# Designing a nanobody against a BolA/IbaG family protein

A tryptophan, with two glycines before it and an arginine after, is the most distinctive residue of this site. The target is a BolA/IbaG family iron-sulfur metabolism protein from Pseudomonadota, and the binder is a nanobody. All structures and binding outcomes here are computed, and none has been tested by experiment.

Target sequence: MIADEMQERLRELQPSRLEIIDESEGHRGHGGWREGGETHFRIVIASPQFAGLGRVAQHRLVHRTLGDIVPRIHALALELAES

Starting nanobody: QVQLQESGGGLVEAGGSLRLSCLGSGLALRYYDGGWFRQAPGKEREFVASISDTGVTLNYADSVKGRFTISRDNAKNTVYLQMSSLKPEDTAVYYCAGRRRGLPDVWGQGTQVTVSS

A model of the two together, with the target as the first chain:
């Protein structure tokens, strides 16, 4: 799953808060649990590695950390949180 | 044997809020994805929200995005559903569920939520 790959990559930032929300149109999967289309994600993240960085630099750090996952999805919304 | 126990349901006015709790009375929820489902009379049970065992990955049904928030507290062996801006169409029995890879899903008994206009 793309969300699992994102979580693994973002561990590098030692986040104090990390939430990955699949905002894609979803469909019913096994047991009726939602299976998202894995195309649109919102990530809420707080990291000590944001210290001393402006908002643009924080955004770039997250994008760089995700690396080649970013072109595999259609949309990524970042919420750069305090904690 | 009851493994998941919901609480916090009741009657509430439209626009109001409720917090549902799901206690893992018979299992350790930290090993499970947590989920909330609901079923209104004459309708299929539908997915509401889920949270991965790590608490990192969240999913919401379109009908509840922005109004409901799923969370977990593994120290209390509990998954929560905070419901805000409630509407009459949210009226249903709400079920807690647990999912673990390689095991059958686990379900609670349900708690009634009734939203009056």
């Amino acid at each position: 799953m793309i969300a699992d790959e994102m979580q693994e990559r973002l561990r590098e930032l030692q986040p104090s808060r990390l939430e990955i929300i699949d905002e894609s149109e979803g469909h019913r999967g096994h047991g009726g649990w939602r299976e998202g289309g894995e195309t649109h994600f919102r990530i809420v993240i707080a990291s000590p590695q944001f210290a001393g960085l402006g908002r643009v630099a924080q955004h770039r750090l997250v994008h760089r950390t995700l690396g080649d996952i970013v072109p595999r999805i259609h949309a990524l919304a970042l919420e750069l949180a305090e904690s | 044997q009851v493994q998941l126990q919901e609480s916090g349901g009741g009657l509430v006015e439209a626009g109001g809020s409720l917090r549902l709790s799901c206690l893992g009375s018979g299992l350790a929820l930290r090993y499970y994805d947590g989920g909330w489902f609901r079923q209104a009379p004459g309708k299929e049970r539908e997915f509401v929200a889920s949270i991965s065992d790590t608490g990192v990955t969240l999913n919401y049904a379109d009908s509840v995005k922005g109004r409901f928030t799923i969370s977990r507290d593994n120290a209390k062996n509990t998954v929560y559903l905070q419901m805000s801006s409630l509407k009459p169409e949210d009226t249903a029995v709400y079920y807690c569920a647990g999912r673990r890879r390689g095991l059958p899903d686990v379900w609670g008994q349900g708690t009634q939520v009734t939203v009056s206009s």

Numbering is sequential along each chain, rather than by an antibody scheme. Each trial mutates the template, meaning the best nanobody so far.

At the start, the binder's D33, F37, F47, S50, A97, R99 and D105 surround the target's W33. The binder's CDR2 loop runs beside the target strand from L18 to D22.

## 1. What do L to H at position 58 and G to L at position 98 do?

Predicted binding is far weaker, and no reliable pose emerges. In the template, L58 of CDR2 rests against the target's E19 and I21 and forms backbone hydrogen bonds with I20 and D22. G98 of CDR3 only grazes target W33. Polar histidine may suit the strand poorly, or leucine may distort CDR3.

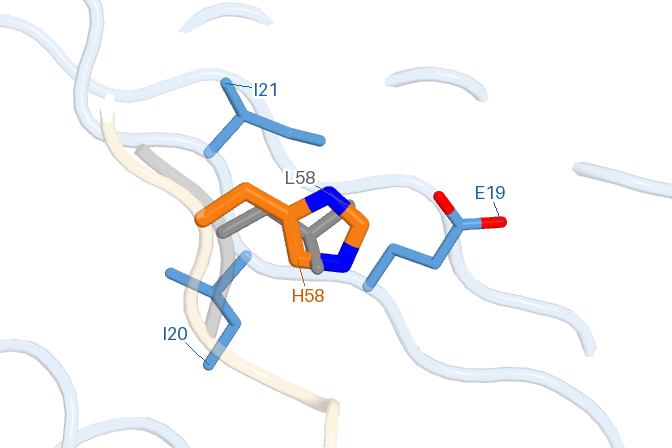
L to H at position 58 beside target E19, I20 and I21, with the old side chain gray, the new one orange and target residues blue. These views use one predicted model apiece and draw its polar contacts as dashes; the description keeps to bonds found in a majority of the models.

## 2. How about N to Q at position 59 with A to E at position 97?

This variant is predicted to bind much worse and has no dependable placement. The template's N59 hydrogen-bonds to target R34, and A97 lies against target W33. Glutamine may overreach that bond, while glutamate would put bulk and charge beside the ring.

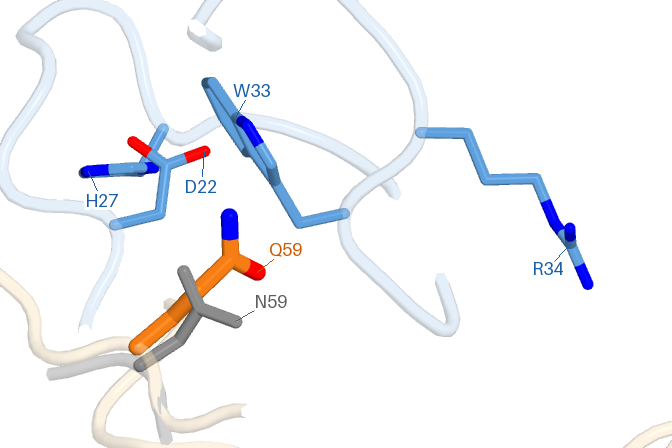
N to Q at position 59, with target D22, H27, W33 and R34.

## 3. What follows from G to S at position 34 and G to V at position 35?

Predicted binding becomes much weaker, leaving the pose uncertain. Both CDR1 glycines lightly touch target W33. Adding side chains could alter the backbone or the space around the ring, though neither mutation is tested alone.

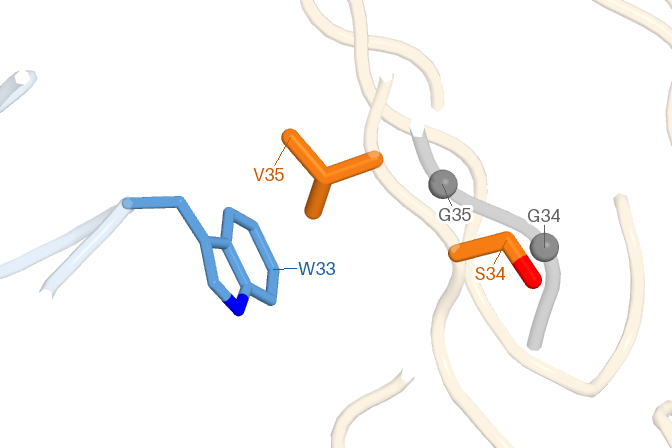
G to S at position 34 and G to V at position 35, near target W33.

## 4. What do A to R at position 28 and T to S at position 54 do?

Predicted binding is about the same, so the starting design remains the template. Position 28 in CDR1 has no lasting target contact with either residue. In CDR2, T54 hydrogen-bonds to the target's helical Q7, whereas S54 only brushes it. That bond appears dispensable in this pairing.

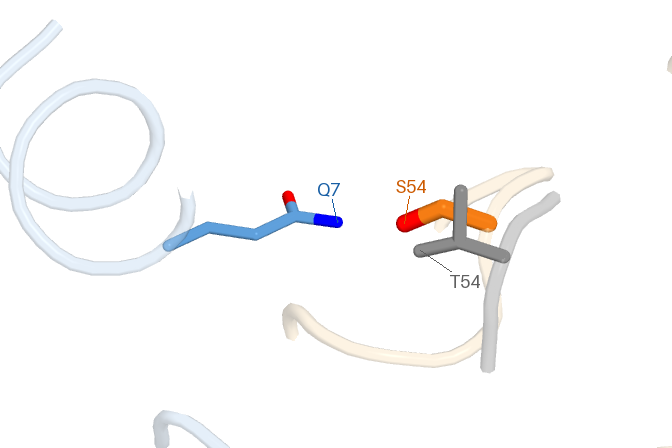
T to S at position 54, beside target Q7.

## 5. How does G to F at position 34 fare with L to I at position 58?

The pair is predicted to bind far worse, with no trustworthy pose. Phenylalanine adds a ring where glycine skims target W33. Isoleucine is hydrophobic like leucine but branches nearer the backbone, which might disturb the fit against target E19 and I21.

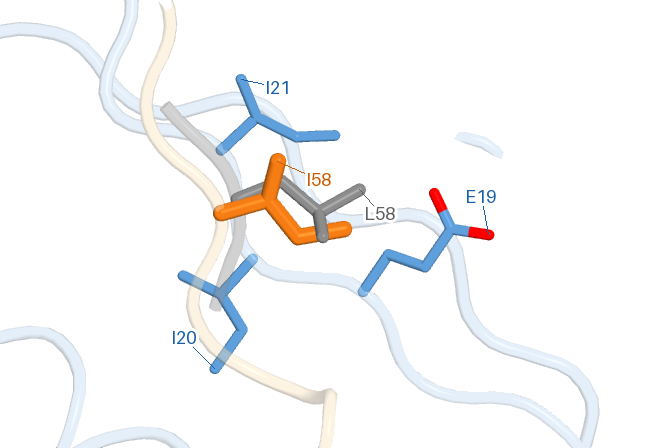
L to I at position 58, with target E19, I20 and I21.

## 6. What about A to K at position 97 and R to L at position 99?

Predicted binding is much weaker, and the complex cannot be modelled reliably. Both original CDR3 residues press against target W33. Lysine needs far more room than alanine, and leucine lacks arginine's flat, charged end, which can stack on aromatic rings.

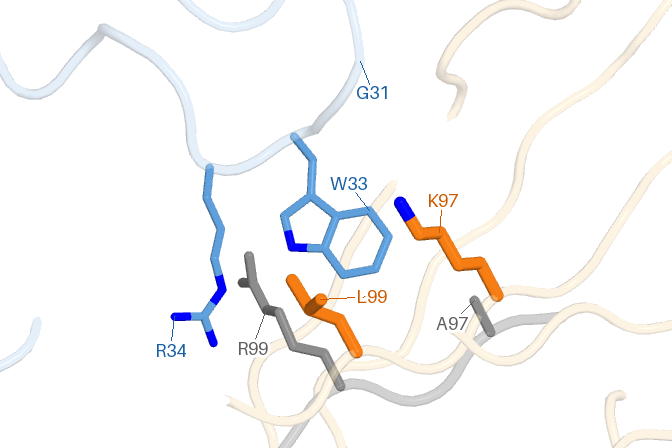
A to K at position 97 and R to L at position 99, with target G31, W33 and R34.

## 7. What happens with D to Q at position 33 and R to M at position 99?

The nanobody is predicted to bind far worse and finds no convincing pose. Its D33 and R99 both lie against target W33 in the template. The replacements remove two charges beside the ring, and methionine may mimic arginine's reach without its interactions.

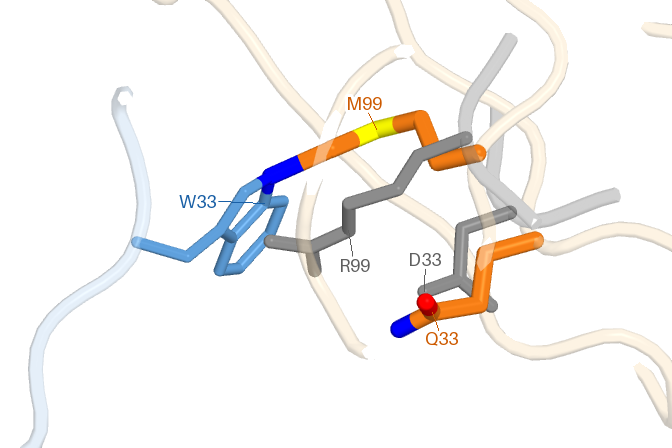
D to Q at position 33 and R to M at position 99, around target W33.

## 8. What do D to E at position 33 and D to I at position 105 do?

Predicted binding is far weaker, with the placement unresolved. Glutamate keeps the charge of the binder's D33 but lengthens a side chain touching target W33. Isoleucine's side chain cannot make the hydrogen bond that D105 of CDR3 forms with that tryptophan, a plausible cost.

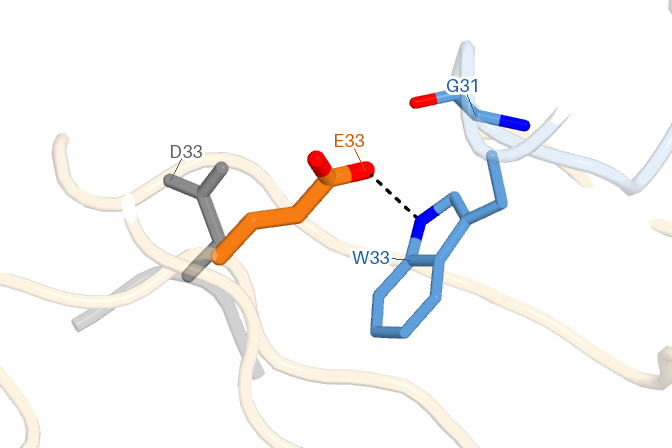
D to E at position 33, with target G31 and W33.

## 9. How about A to Y at position 97 with R to F at position 99?

This combination is predicted to bind much worse and yields no firm pose. Aromatic side chains can stack with tryptophan, but A97 and R99 already contact target W33. Two new rings may crowd it.

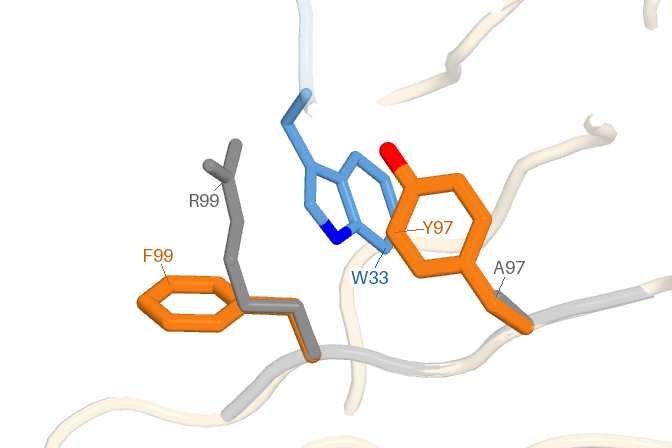
A to Y at position 97 and R to F at position 99 near target W33, with the variant laid onto the template's pose.

## 10. What follows from Y to D at position 31 and T to S at position 54?

Predicted binding is stronger, and this variant becomes the template, keeping both mutations. Position 31 in CDR1 makes no stable target contact before or after. S54 again trades threonine's hydrogen bond to target Q7 for a light touch. Trial 4 included that serine without a gain, which hints at a role for D31, but the contacts do not explain the result.

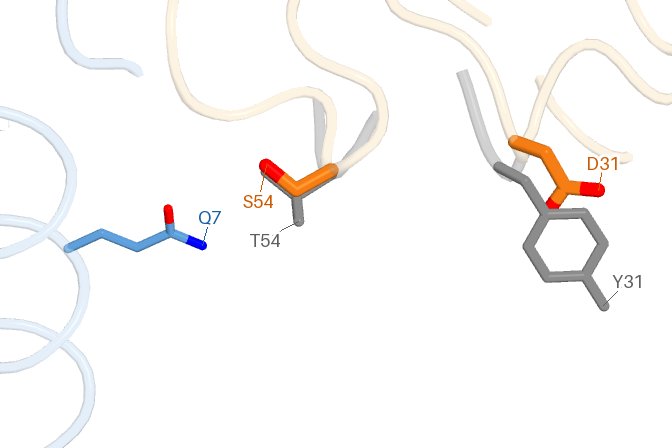
Y to D at position 31 and T to S at position 54, with target Q7.

## 11. What do R to Y at position 99 and D to I at position 105 do?

The variant is predicted to bind far worse, and its pose is unreliable. These mutations replace both R99's packing against target W33 and D105's hydrogen bond to it. A larger hydrophobic surface seems a poor substitute for this charged pair.

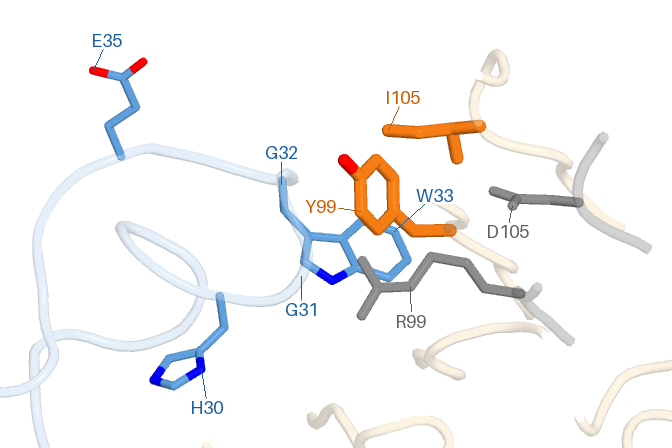
R to Y at position 99 and D to I at position 105, with target H30, G31, G32, W33 and E35.

## 12. How does T to R at position 57 fare with N to D at position 59?

Predicted binding is much weaker, with no credible pose. The template's T57 grazes target A3, Q7 and I20, and N59 hydrogen-bonds to target R34. Aspartate could in principle pair with R34, but it cannot donate hydrogen bonds as asparagine does. Arginine may also be too long for position 57.

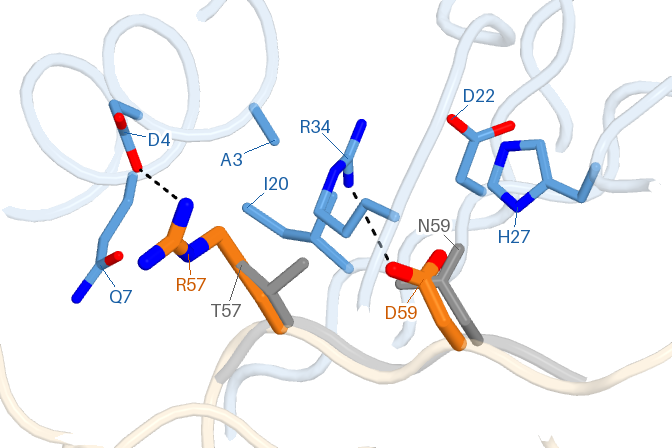
T to R at position 57 and N to D at position 59, with target A3, D4, Q7, I20, D22, H27 and R34.

## 13. What about S to T at position 54 and G to Q at position 55?

The pair is predicted to bind worse, so the template from trial 10 stays. Threonine only brushes target Q7, as serine does. Q55 loses glycine's faint contact with target L18, and the binder's N59 loses its hydrogen bond to target R34. Replacing a flexible glycine may shift CDR2.

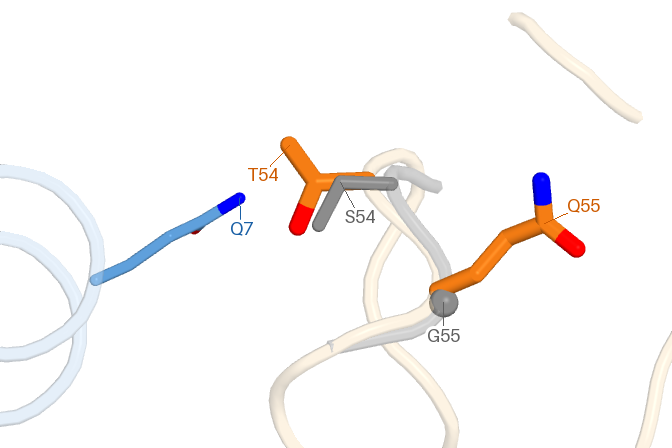
S to T at position 54 and G to Q at position 55, with target Q7.

## 14. What happens with A to D at position 28 and L to I at position 58?

Predicted binding is far weaker, and no pose is well supported. The binder's A28 has no regular target contact, while L58 rests on target E19 and I21 and bonds to the backbone of I20. Together with trial 5, this casts suspicion on isoleucine at 58 without isolating it.

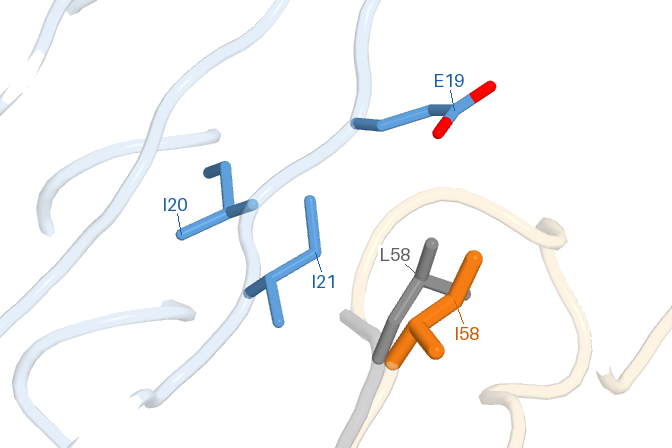
L to I at position 58, beside target E19, I20 and I21.

## 15. What do D to N at position 53 and T to I at position 57 do?

This variant is predicted to bind far better and becomes the template, keeping both mutations. T57 only grazes target A3, Q7 and I20, whereas I57 settles against A3 and D4 on the helix. Its larger nonpolar side chain plausibly fills a gap. Position 53 has no persistent target contact either way, although removing its charge may contribute.

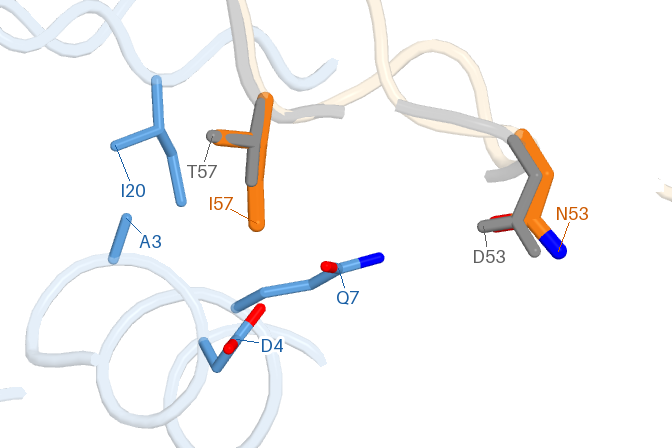
D to N at position 53 and T to I at position 57, with target A3, D4, Q7 and I20.

## 16. How about G to Y at position 34 with G to P at position 98?

Predicted binding is weaker, and neither mutation is kept. Both new residues only skim target W33, as the glycines do. Elsewhere, the binder's F37 loses contact with target G32, A97 no longer packs against target W33, and D105 loses its hydrogen bond to it. The added ring or the rigid proline may reshape the pocket.

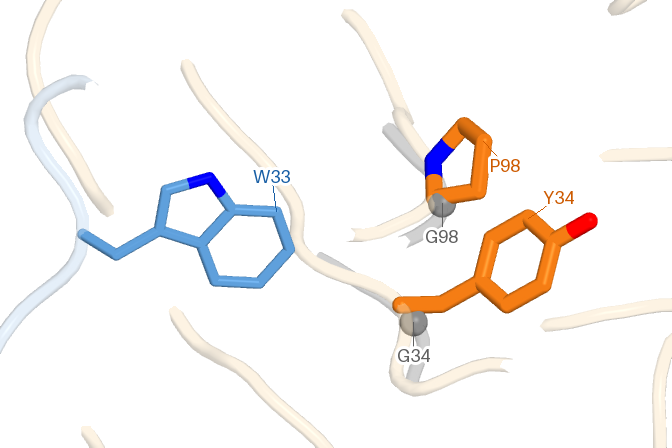
G to Y at position 34 and G to P at position 98, near target W33.

## The best design

The best design comes from trial 15 and is predicted to bind far better than the start, with a confidently modelled interface. It carries Y to D at position 31, D to N at position 53, T to S at position 54 and T to I at position 57.

Final nanobody: QVQLQESGGGLVEAGGSLRLSCLGSGLALRDYDGGWFRQAPGKEREFVASISNSGVILNYADSVKGRFTISRDNAKNTVYLQMSSLKPEDTAVYYCAGRRRGLPDVWGQGTQVTVSS

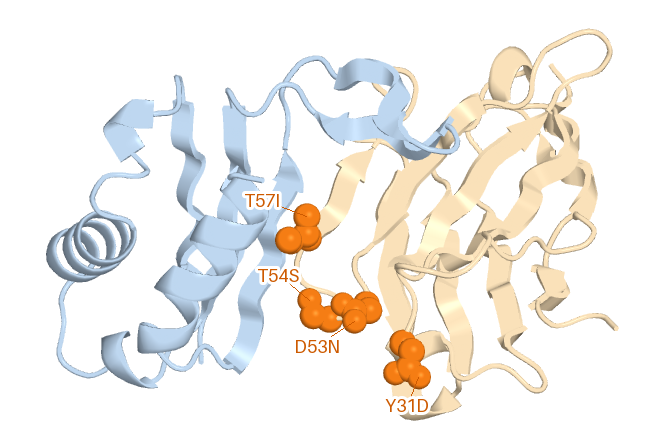
The final complex, with the target pale blue, the binder pale orange and the side chains that differ from the start as orange spheres.

## What this target wants from a binder

The predictions favor a pocket for target W33 made from the binder's aromatic F37 and F47, small S50 and A97, long, charged R99 and hydrogen-bonding D105. Along the target strand, they favor hydrophobic V56 and L58, both bonded to the backbone of I20.

At the target helix, they favor nonpolar I57 against A3 and D4, with a small hydroxyl side chain at 54. In the final model, S54 hydrogen-bonds to target Q7. The binder's D62 also forms a salt bridge with target R34, and its K65 bonds to the backbone of target E23.

The predictions argue against enlarging the binder's A97, replacing its D33, L58, N59, R99 or D105, or giving up its glycines at 34, 35, 55 and 98. Because every trial pairs two mutations, these preferences are firmer for regions than for single residues.